A protein surface rich in aspartate and glutamate holds water tightly, and a binder must repay the cost of displacing that water with well-placed hydrogen bonds or closely fitted nonpolar groups. The Halobacterial output domain-containing protein from Halomicrobium posed this problem for a nanobody. Every structure here was modelled, and every verdict on binding came from a prediction about the interface rather than a measurement.

The target sequence was: MDSDDSTVYMIRGDTGDEWVSPTPAEDVIVESLRSASDLTAAEIDDLGSYVDADELAAVVNGSDEAITFAVEGYDVTVTSDGDVAVE

The starting nanobody was: QVQLQESGGGLVQAGGSLRLSCAASGQTLSNYVIGWFRQAPGKEREFVALIILSVGITYYADSVQGRFTISRDNAETTVYLQMNSLKPEDTAVYYCAAWRVSYSGSSGNEYYWGQGTQVTVSS

Predicted complex (target, then binder):
């Protein structure tokens, strides 16, 4: 029940067009938060505490345009093109 | 080292179907992603589809979403790309590739590539 099948992956291009690297969405979001704030990884709870995995997956796989949710006082927006914005 | 062998390419009329296979040998790929890429003459190689082997999760390029399906054989390390409703624009050399799932800023992953199989879609 707490299995990897609930993990949402984001498809990130690396440098160069021949590269595609699936990355857990939590890792992308945490890195974006740490870049935009003073939050440490320890201050950020599991992604499922902030957003429903099915709703996030719908955005990442292109069924929805975007989702915005709050993480420790910041608004995080994930868009279907794989962008993550923090404000 | 991991070796990848593509098969199943060929000539097909527009609207037709083909199924590509990517057979992996050498080692267990439990932490690997298997993906398909394609390169048409005069164009850069582009992503087509991938499957994350540990969990079976799939992703597709927008251009093939709904027409192509990537799957795997549970008993073996063979990955399939079912291509339906083929268009002349799908004409390319198709490559399969294997690499590790990226975790927490990982880089320098080693990628393994097959030799490519030609798919030609005539109008």
């Amino acid at each position: 029940m707490d299995s990897d099948d609930s993990t949402v992956y984001m498809i990130r291009g690396d440098t160069g067009d021949e590269w595609v690297s699936p990355t857990p969405a939590e890792d992308v979001i945490v890195e974006s938060l740490r870049s935009a704030s003073d939050l440490t990884a320890a201050e950020i709870d599991d992604l499922g505490s902030y957003v429903d995995a099915d709703e996030l997956a719908a955005v990442v796989n292109g069924s929805d345009e975007a989702i915005t949710f709050a993480v420790e006082g910041y608004d995080v927006t994930v868009t279907s093109d794989g962008d993550v914005a923090v404000e | 080292q991991v070796q990848l062998q593509e098969s199943g390419g060929g000539l097909v009329q527009a609207g037709g179907s083909l199924r590509l296979s990517c057979a992996a040998s050498g080692q267990t790929l439990s932490n690997y992603v298997i993906g398909w890429f394609r390169q048409a003459p005069g164009k850069e190689r582009e992503f087509v589809a991938l499957i994350i082997l540990s969990v079976g999760i799939t992703y597709y390029a927008d251009s093939v979403q709904g027409r192509f399906t990537i799957s795997r054989d549970n008993a073996e390390t063979t990955v399939y790309l079912q291509m339906n409703s083929l268009k002349p624009e799908d004409t390319a050399v198709y490559y399969c590739a294997a690499w590790r799932v990226s975790y927490s800023g990982s880089s320098g992953n080693e990628y393994y590539w097959g030799q490519g199989t030609q798919v030609t879609v005539s109008s």

Residues were numbered sequentially along each chain, not by an antibody scheme. Each candidate was made from, and compared with, the working design, meaning the best so far. At first this was the starting nanobody, which could not be placed reliably on the target.

The first candidate, L50S+V55A+Y111K, was predicted to bind more weakly. It shortened two nonpolar side chains in the binding loop CDR2 and replaced an aromatic ring in CDR3 with a charge. Neither version had a dependable pose, so contacts could not explain the decline.

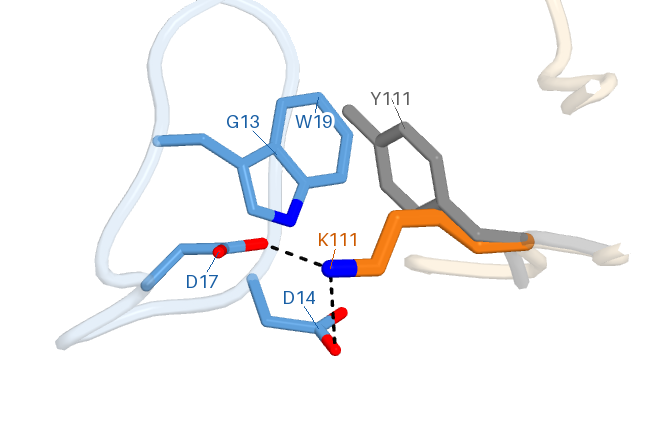
Y111K is shown near target G13, D14, D17 and W19, with the old binder laid onto the new pose, the old side chain gray, the new one orange and the target blue. Only one of the repeated predictions is pictured each time, with dashes for its possible hydrogen bonds; only those that persist from model to model count as bonds in the text.

With S102E+Y103K, computed binding went down. These swaps put opposite charges side by side in CDR3, but the nanobody's placement remained too uncertain to show what they faced.

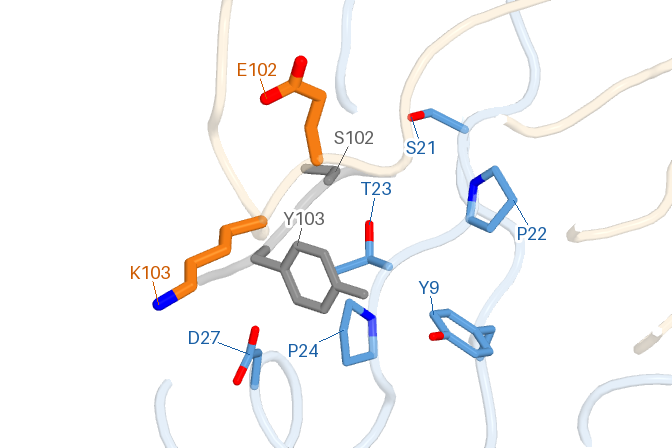
S102E+Y103K is shown with target Y9, S21 to P24, and D27.

S54D+S107R+G108P was predicted to improve binding, and it became the working design. A credible pose emerged, in which R107 of CDR3 lay against target W19, and P108 against target W19 and S21. D54, in CDR2, made no lasting contact. Replacing flexible glycine with proline may have steadied the loop while offering a nonpolar surface to the tryptophan, although the three swaps were not tested separately.

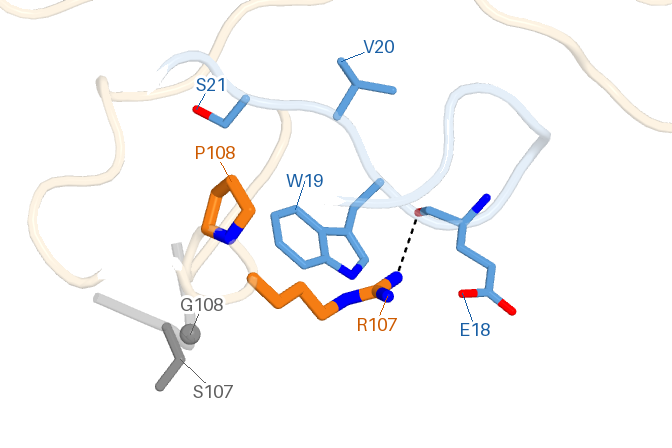
S107R+G108P is shown near target E18 to S21, with the old binder laid onto the new pose.

The CDR3 pair V101I+N109P was expected to give a stronger binder and was carried forward. V101 had only grazed the target, whereas the longer isoleucine rested on target P24. N109 had lacked a steady partner, whereas proline met target W19 and S21. Either swap could have helped by burying more nonpolar surface.

Other contacts shifted too. Binder S104, S106 and the backbone of G105 gained hydrogen bonds to target E31. Meanwhile, binder S102 lost a backbone hydrogen bond with target P22, R107 eased away from target W19, and P108 left target S21. The gain may therefore have reflected a resettling of the whole loop.

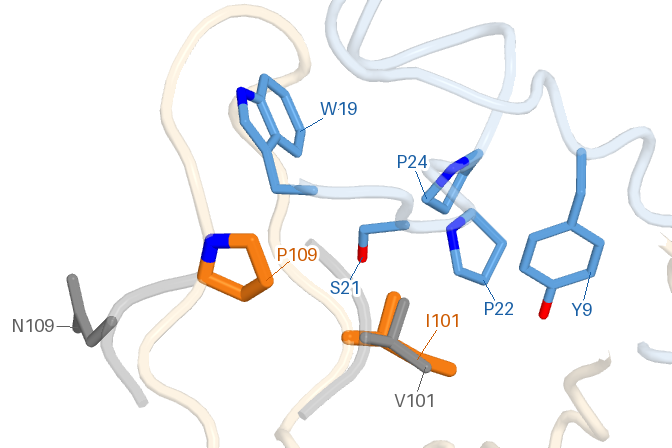
V101I+N109P is shown with target Y9, W19, S21, P22 and P24.

Computed binding went up with the single CDR3 swap S102P, which was also kept. The serine's backbone had formed a hydrogen bond to target T23, and proline instead pressed against target S21. Closer packing and a stiffer backbone plausibly outweighed the lost bond.

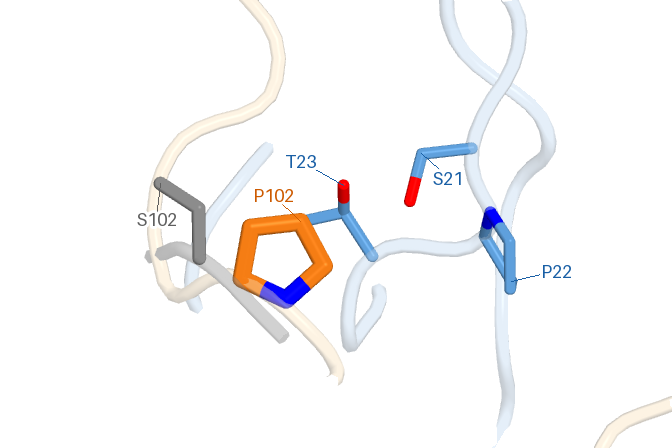
S102P is shown beside target S21, P22 and T23.

I101F was predicted to impair binding severely. In the working design, this CDR3 isoleucine now sat against both Y9 and P24 of the target, but with phenylalanine the complex had no reliable arrangement. Since valine had barely reached these residues, the site appeared to suit an intermediate size, with too little room for a rigid ring.

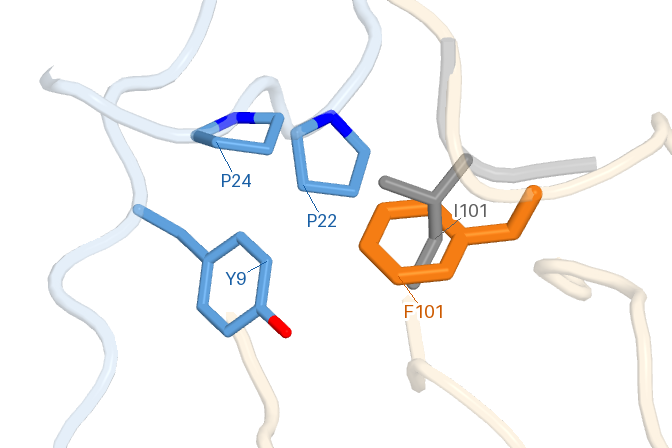
I101F is shown beside target Y9, P22 and P24.

The candidate I57P+Y111F was expected to be a much weaker binder. I57 of CDR2 had leaned on target Y9, while Y111 of CDR3 had covered target W19 and hydrogen-bonded to the backbone of target V20. After the swaps, the pose became uncertain. Phenylalanine lacks the hydroxyl for such a bond, and proline could have distorted CDR2, so either might have been responsible.

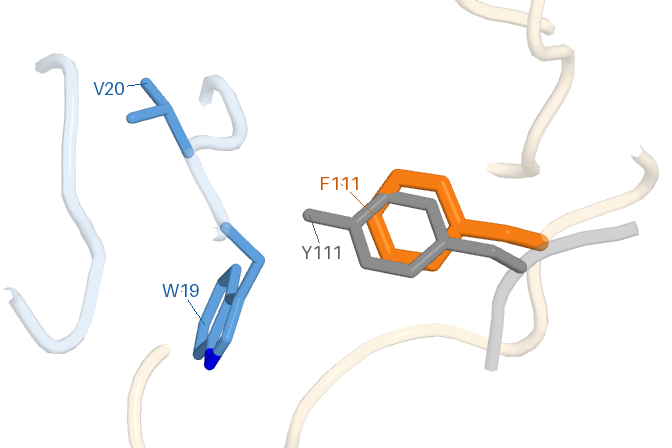
Y111F is shown with target W19 and V20.

S104T+R107Y, both in CDR3, was predicted to bind more weakly. S104 had hydrogen-bonded to target E31, whereas threonine simply rested against target D27 and E31. Tyrosine engaged target W19 more fully than arginine had, and binder F37 reached target V20, but binder P109 lost its contact with target S21. The added packing apparently did not repay the interactions given up.

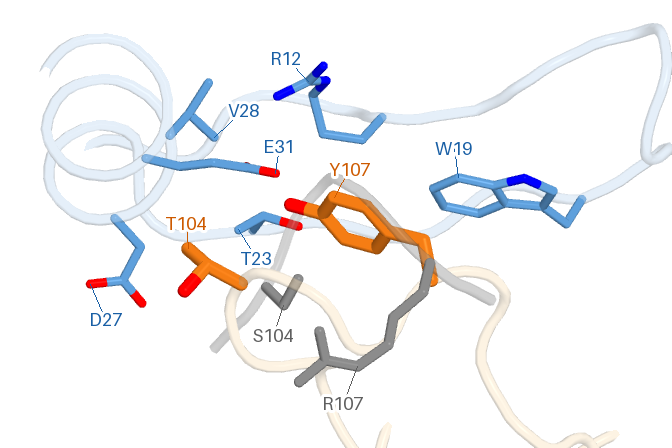
S104T+R107Y is shown with target R12, W19, T23, D27, V28 and E31.

With Y103V+G105A in CDR3, computed binding went down. Position 103 only skimmed the target before and after. Alanine at 105 touched target V28, but the glycine's backbone hydrogen bond to target E31 disappeared. Glycine permits backbone angles that alanine disfavors, so it may have been needed to aim that bond.

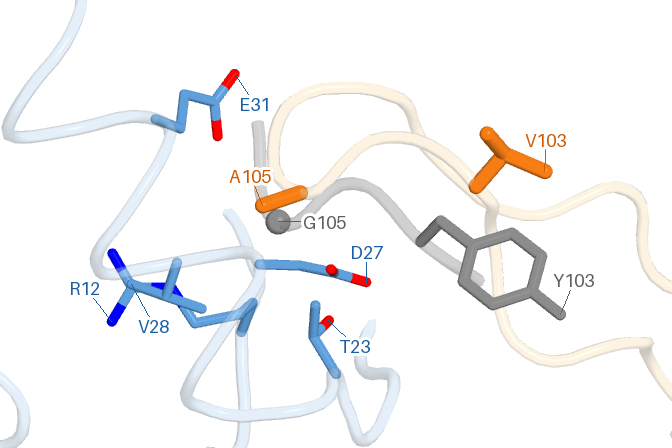
Y103V+G105A is shown with target R12, T23, D27, V28 and E31.

I52V+S106G+R107V was predicted to bind far more weakly. I52 of CDR2 had spanned target Y9 and P22, and valine, one carbon smaller, kept only the P22 contact. CDR3 positions 106 and 107 by then made only glancing contacts, which the swaps left unchanged. Losing target Y9 was the visible difference, although glycine might also have loosened CDR3.

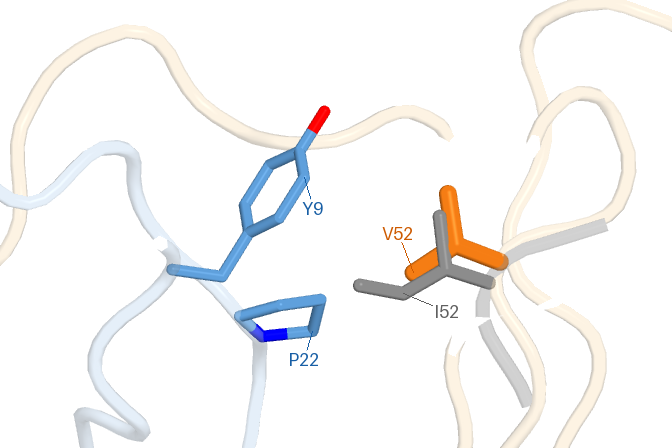
I52V is shown beside target Y9 and P22.

Y111L alone sent computed binding sharply down, and no trustworthy pose remained. Leucine is hydrophobic, but it offered this CDR3 position neither a flat ring for target W19 nor a hydroxyl for the backbone of target V20. The result isolated the tyrosine's importance without showing which feature mattered more.

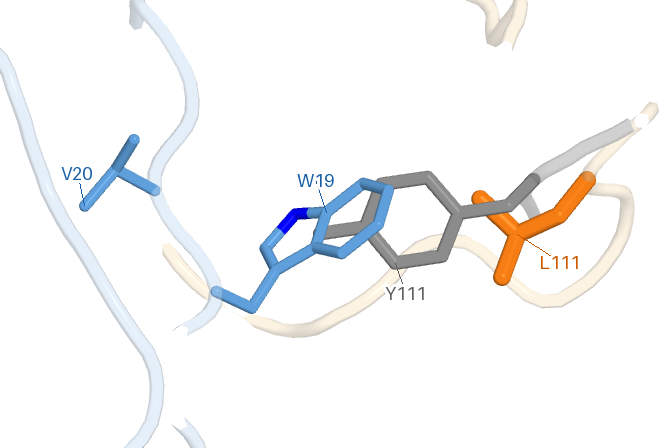
Y111L is shown with target W19 and V20.

P102A was predicted to impair binding. The CDR3 proline had fitted against target S21, whereas alanine merely brushed the target from S21 to P24. Proline had now outperformed both serine and alanine, which suggested that its ring supplied useful contact, useful rigidity or both.

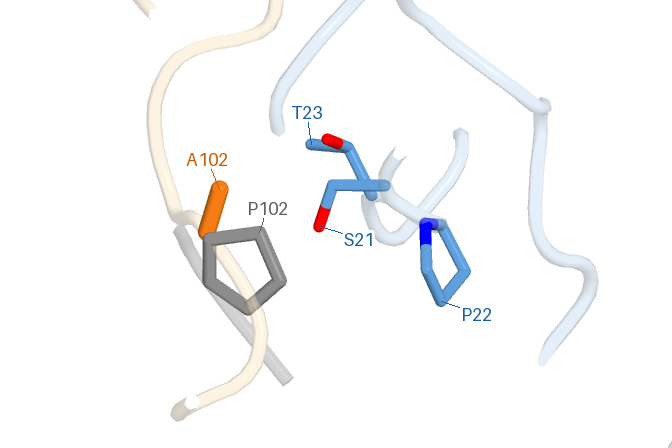
P102A is shown beside target S21, P22 and T23.

Y59H+S106N was predicted to bind more tightly, and it became the working design. In CDR2, histidine lay against target I11 just as tyrosine had. In CDR3, serine had scarcely reached the target, but asparagine packed against target E31 and hydrogen-bonded to both E31 and R12. The backbone of binder G105 also gained a bond to target R12. An amide can donate to a carboxylate while accepting from arginine, which made S106N the likelier contributor, though it was not tested alone.

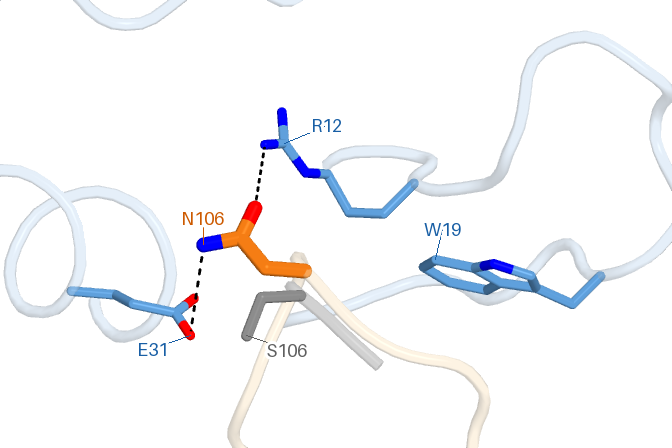
S106N is shown with target R12, W19 and E31.

I52Y+N106W was expected to give a far weaker binder. The model no longer settled on a clear complex. Large rings had replaced both the CDR2 isoleucine lying on target Y9 and P22 and the CDR3 amide bridging target R12 and E31. Crowding at either site, or loss of the bridge, could have accounted for the result.

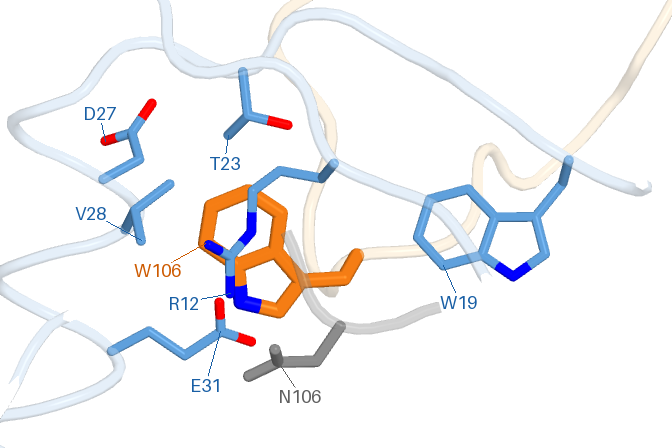
N106W is shown near target R12, W19, D27 and E31, with the variant laid onto the earlier design's pose.

Computed binding went down steeply with V33T+L50Q+S104F, and the nanobody's position became uncertain. V33 of CDR1 and L50 of CDR2 had both touched the nonpolar ring of target P22, which their polar replacements probably suited less well. In CDR3, phenylalanine removed the hydroxyl that had bonded to target E31. The three effects could not be separated.

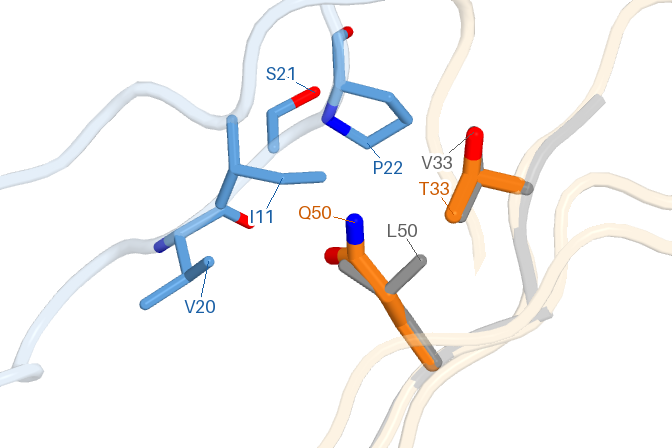
V33T+L50Q is shown near target I11 and V20 to P22, with the variant laid onto the earlier design's pose.

I101K+P108R was predicted to impair binding greatly. These CDR3 residues had made nonpolar contacts, I101 with target Y9 and P24 and P108 with target W19, and the charged version had no convincing pose. Positive charge can seem attractive against an acidic protein, but the immediate partners here were uncharged and probably could not compensate for burying it.

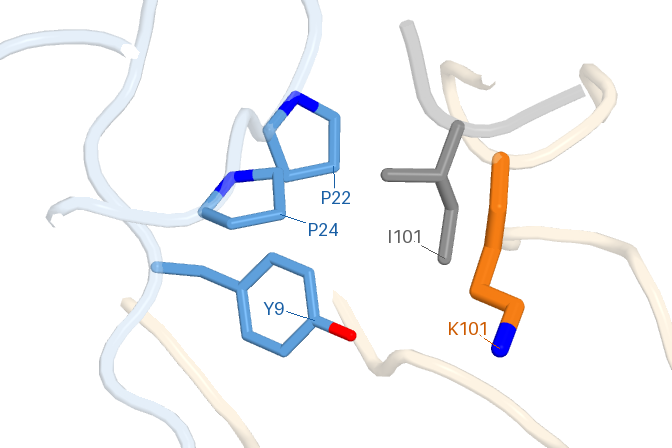
I101K is shown beside target Y9, P22 and P24.

Y103T left computed binding essentially unchanged and was not adopted. Tyrosine and threonine both lay at the fringe of target T23 and D27, so this CDR3 side chain seemed to contribute little.

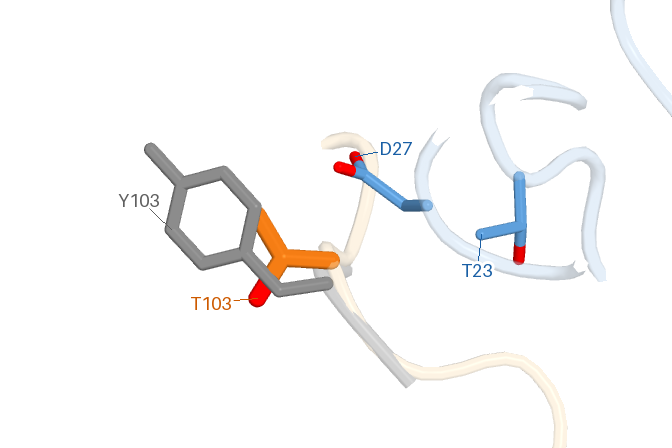
Y103T is shown with target T23 and D27.

The best design overall carried S54D+Y59H+V101I+S102P+S106N+S107R+G108P+N109P. It was expected to be a much stronger binder than the starting nanobody, although confidence in its modelled interface was only moderate.

Its sequence was: QVQLQESGGGLVQAGGSLRLSCAASGQTLSNYVIGWFRQAPGKEREFVALIILDVGITHYADSVQGRFTISRDNAETTVYLQMNSLKPEDTAVYYCAAWRIPYSGNRPPEYYWGQGTQVTVSS

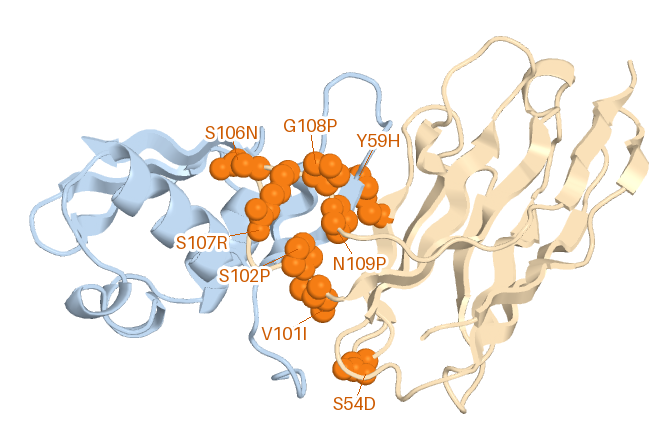
The final complex is shown with the target pale blue, the binder pale orange and the side chains that differ from the start as orange spheres.

The predictions favored a binder that covered the target's exposed strand residues with closely fitted side chains. Binder V33, L50 and I52 gathered around target P22, while I52, I57 and I101 met target Y9, with I101 also reaching target P24. Medium-sized aliphatic groups appeared to suit these positions. Target W19 was best served by binder prolines at 108 and 109 and by Y111, which also bonded to the backbone of target V20. Binder P102 and W99 engaged target S21. Binder H59 on target I11 and framework F47 on target D17 and V20 extended the interface, though their individual contributions were not tested.

At target R12 and E31, the predictions favored small, neutral hydrogen-bonding partners in the binder: serine at 104, glycine at 105 and asparagine at 106. They argued against an aromatic ring at binder position 101 and against giving up P102 or Y111. On the less direct evidence of combined swaps, they also discouraged adding bulk at 104 to 106, resizing I52, and placing polar or charged groups on the nonpolar contacts.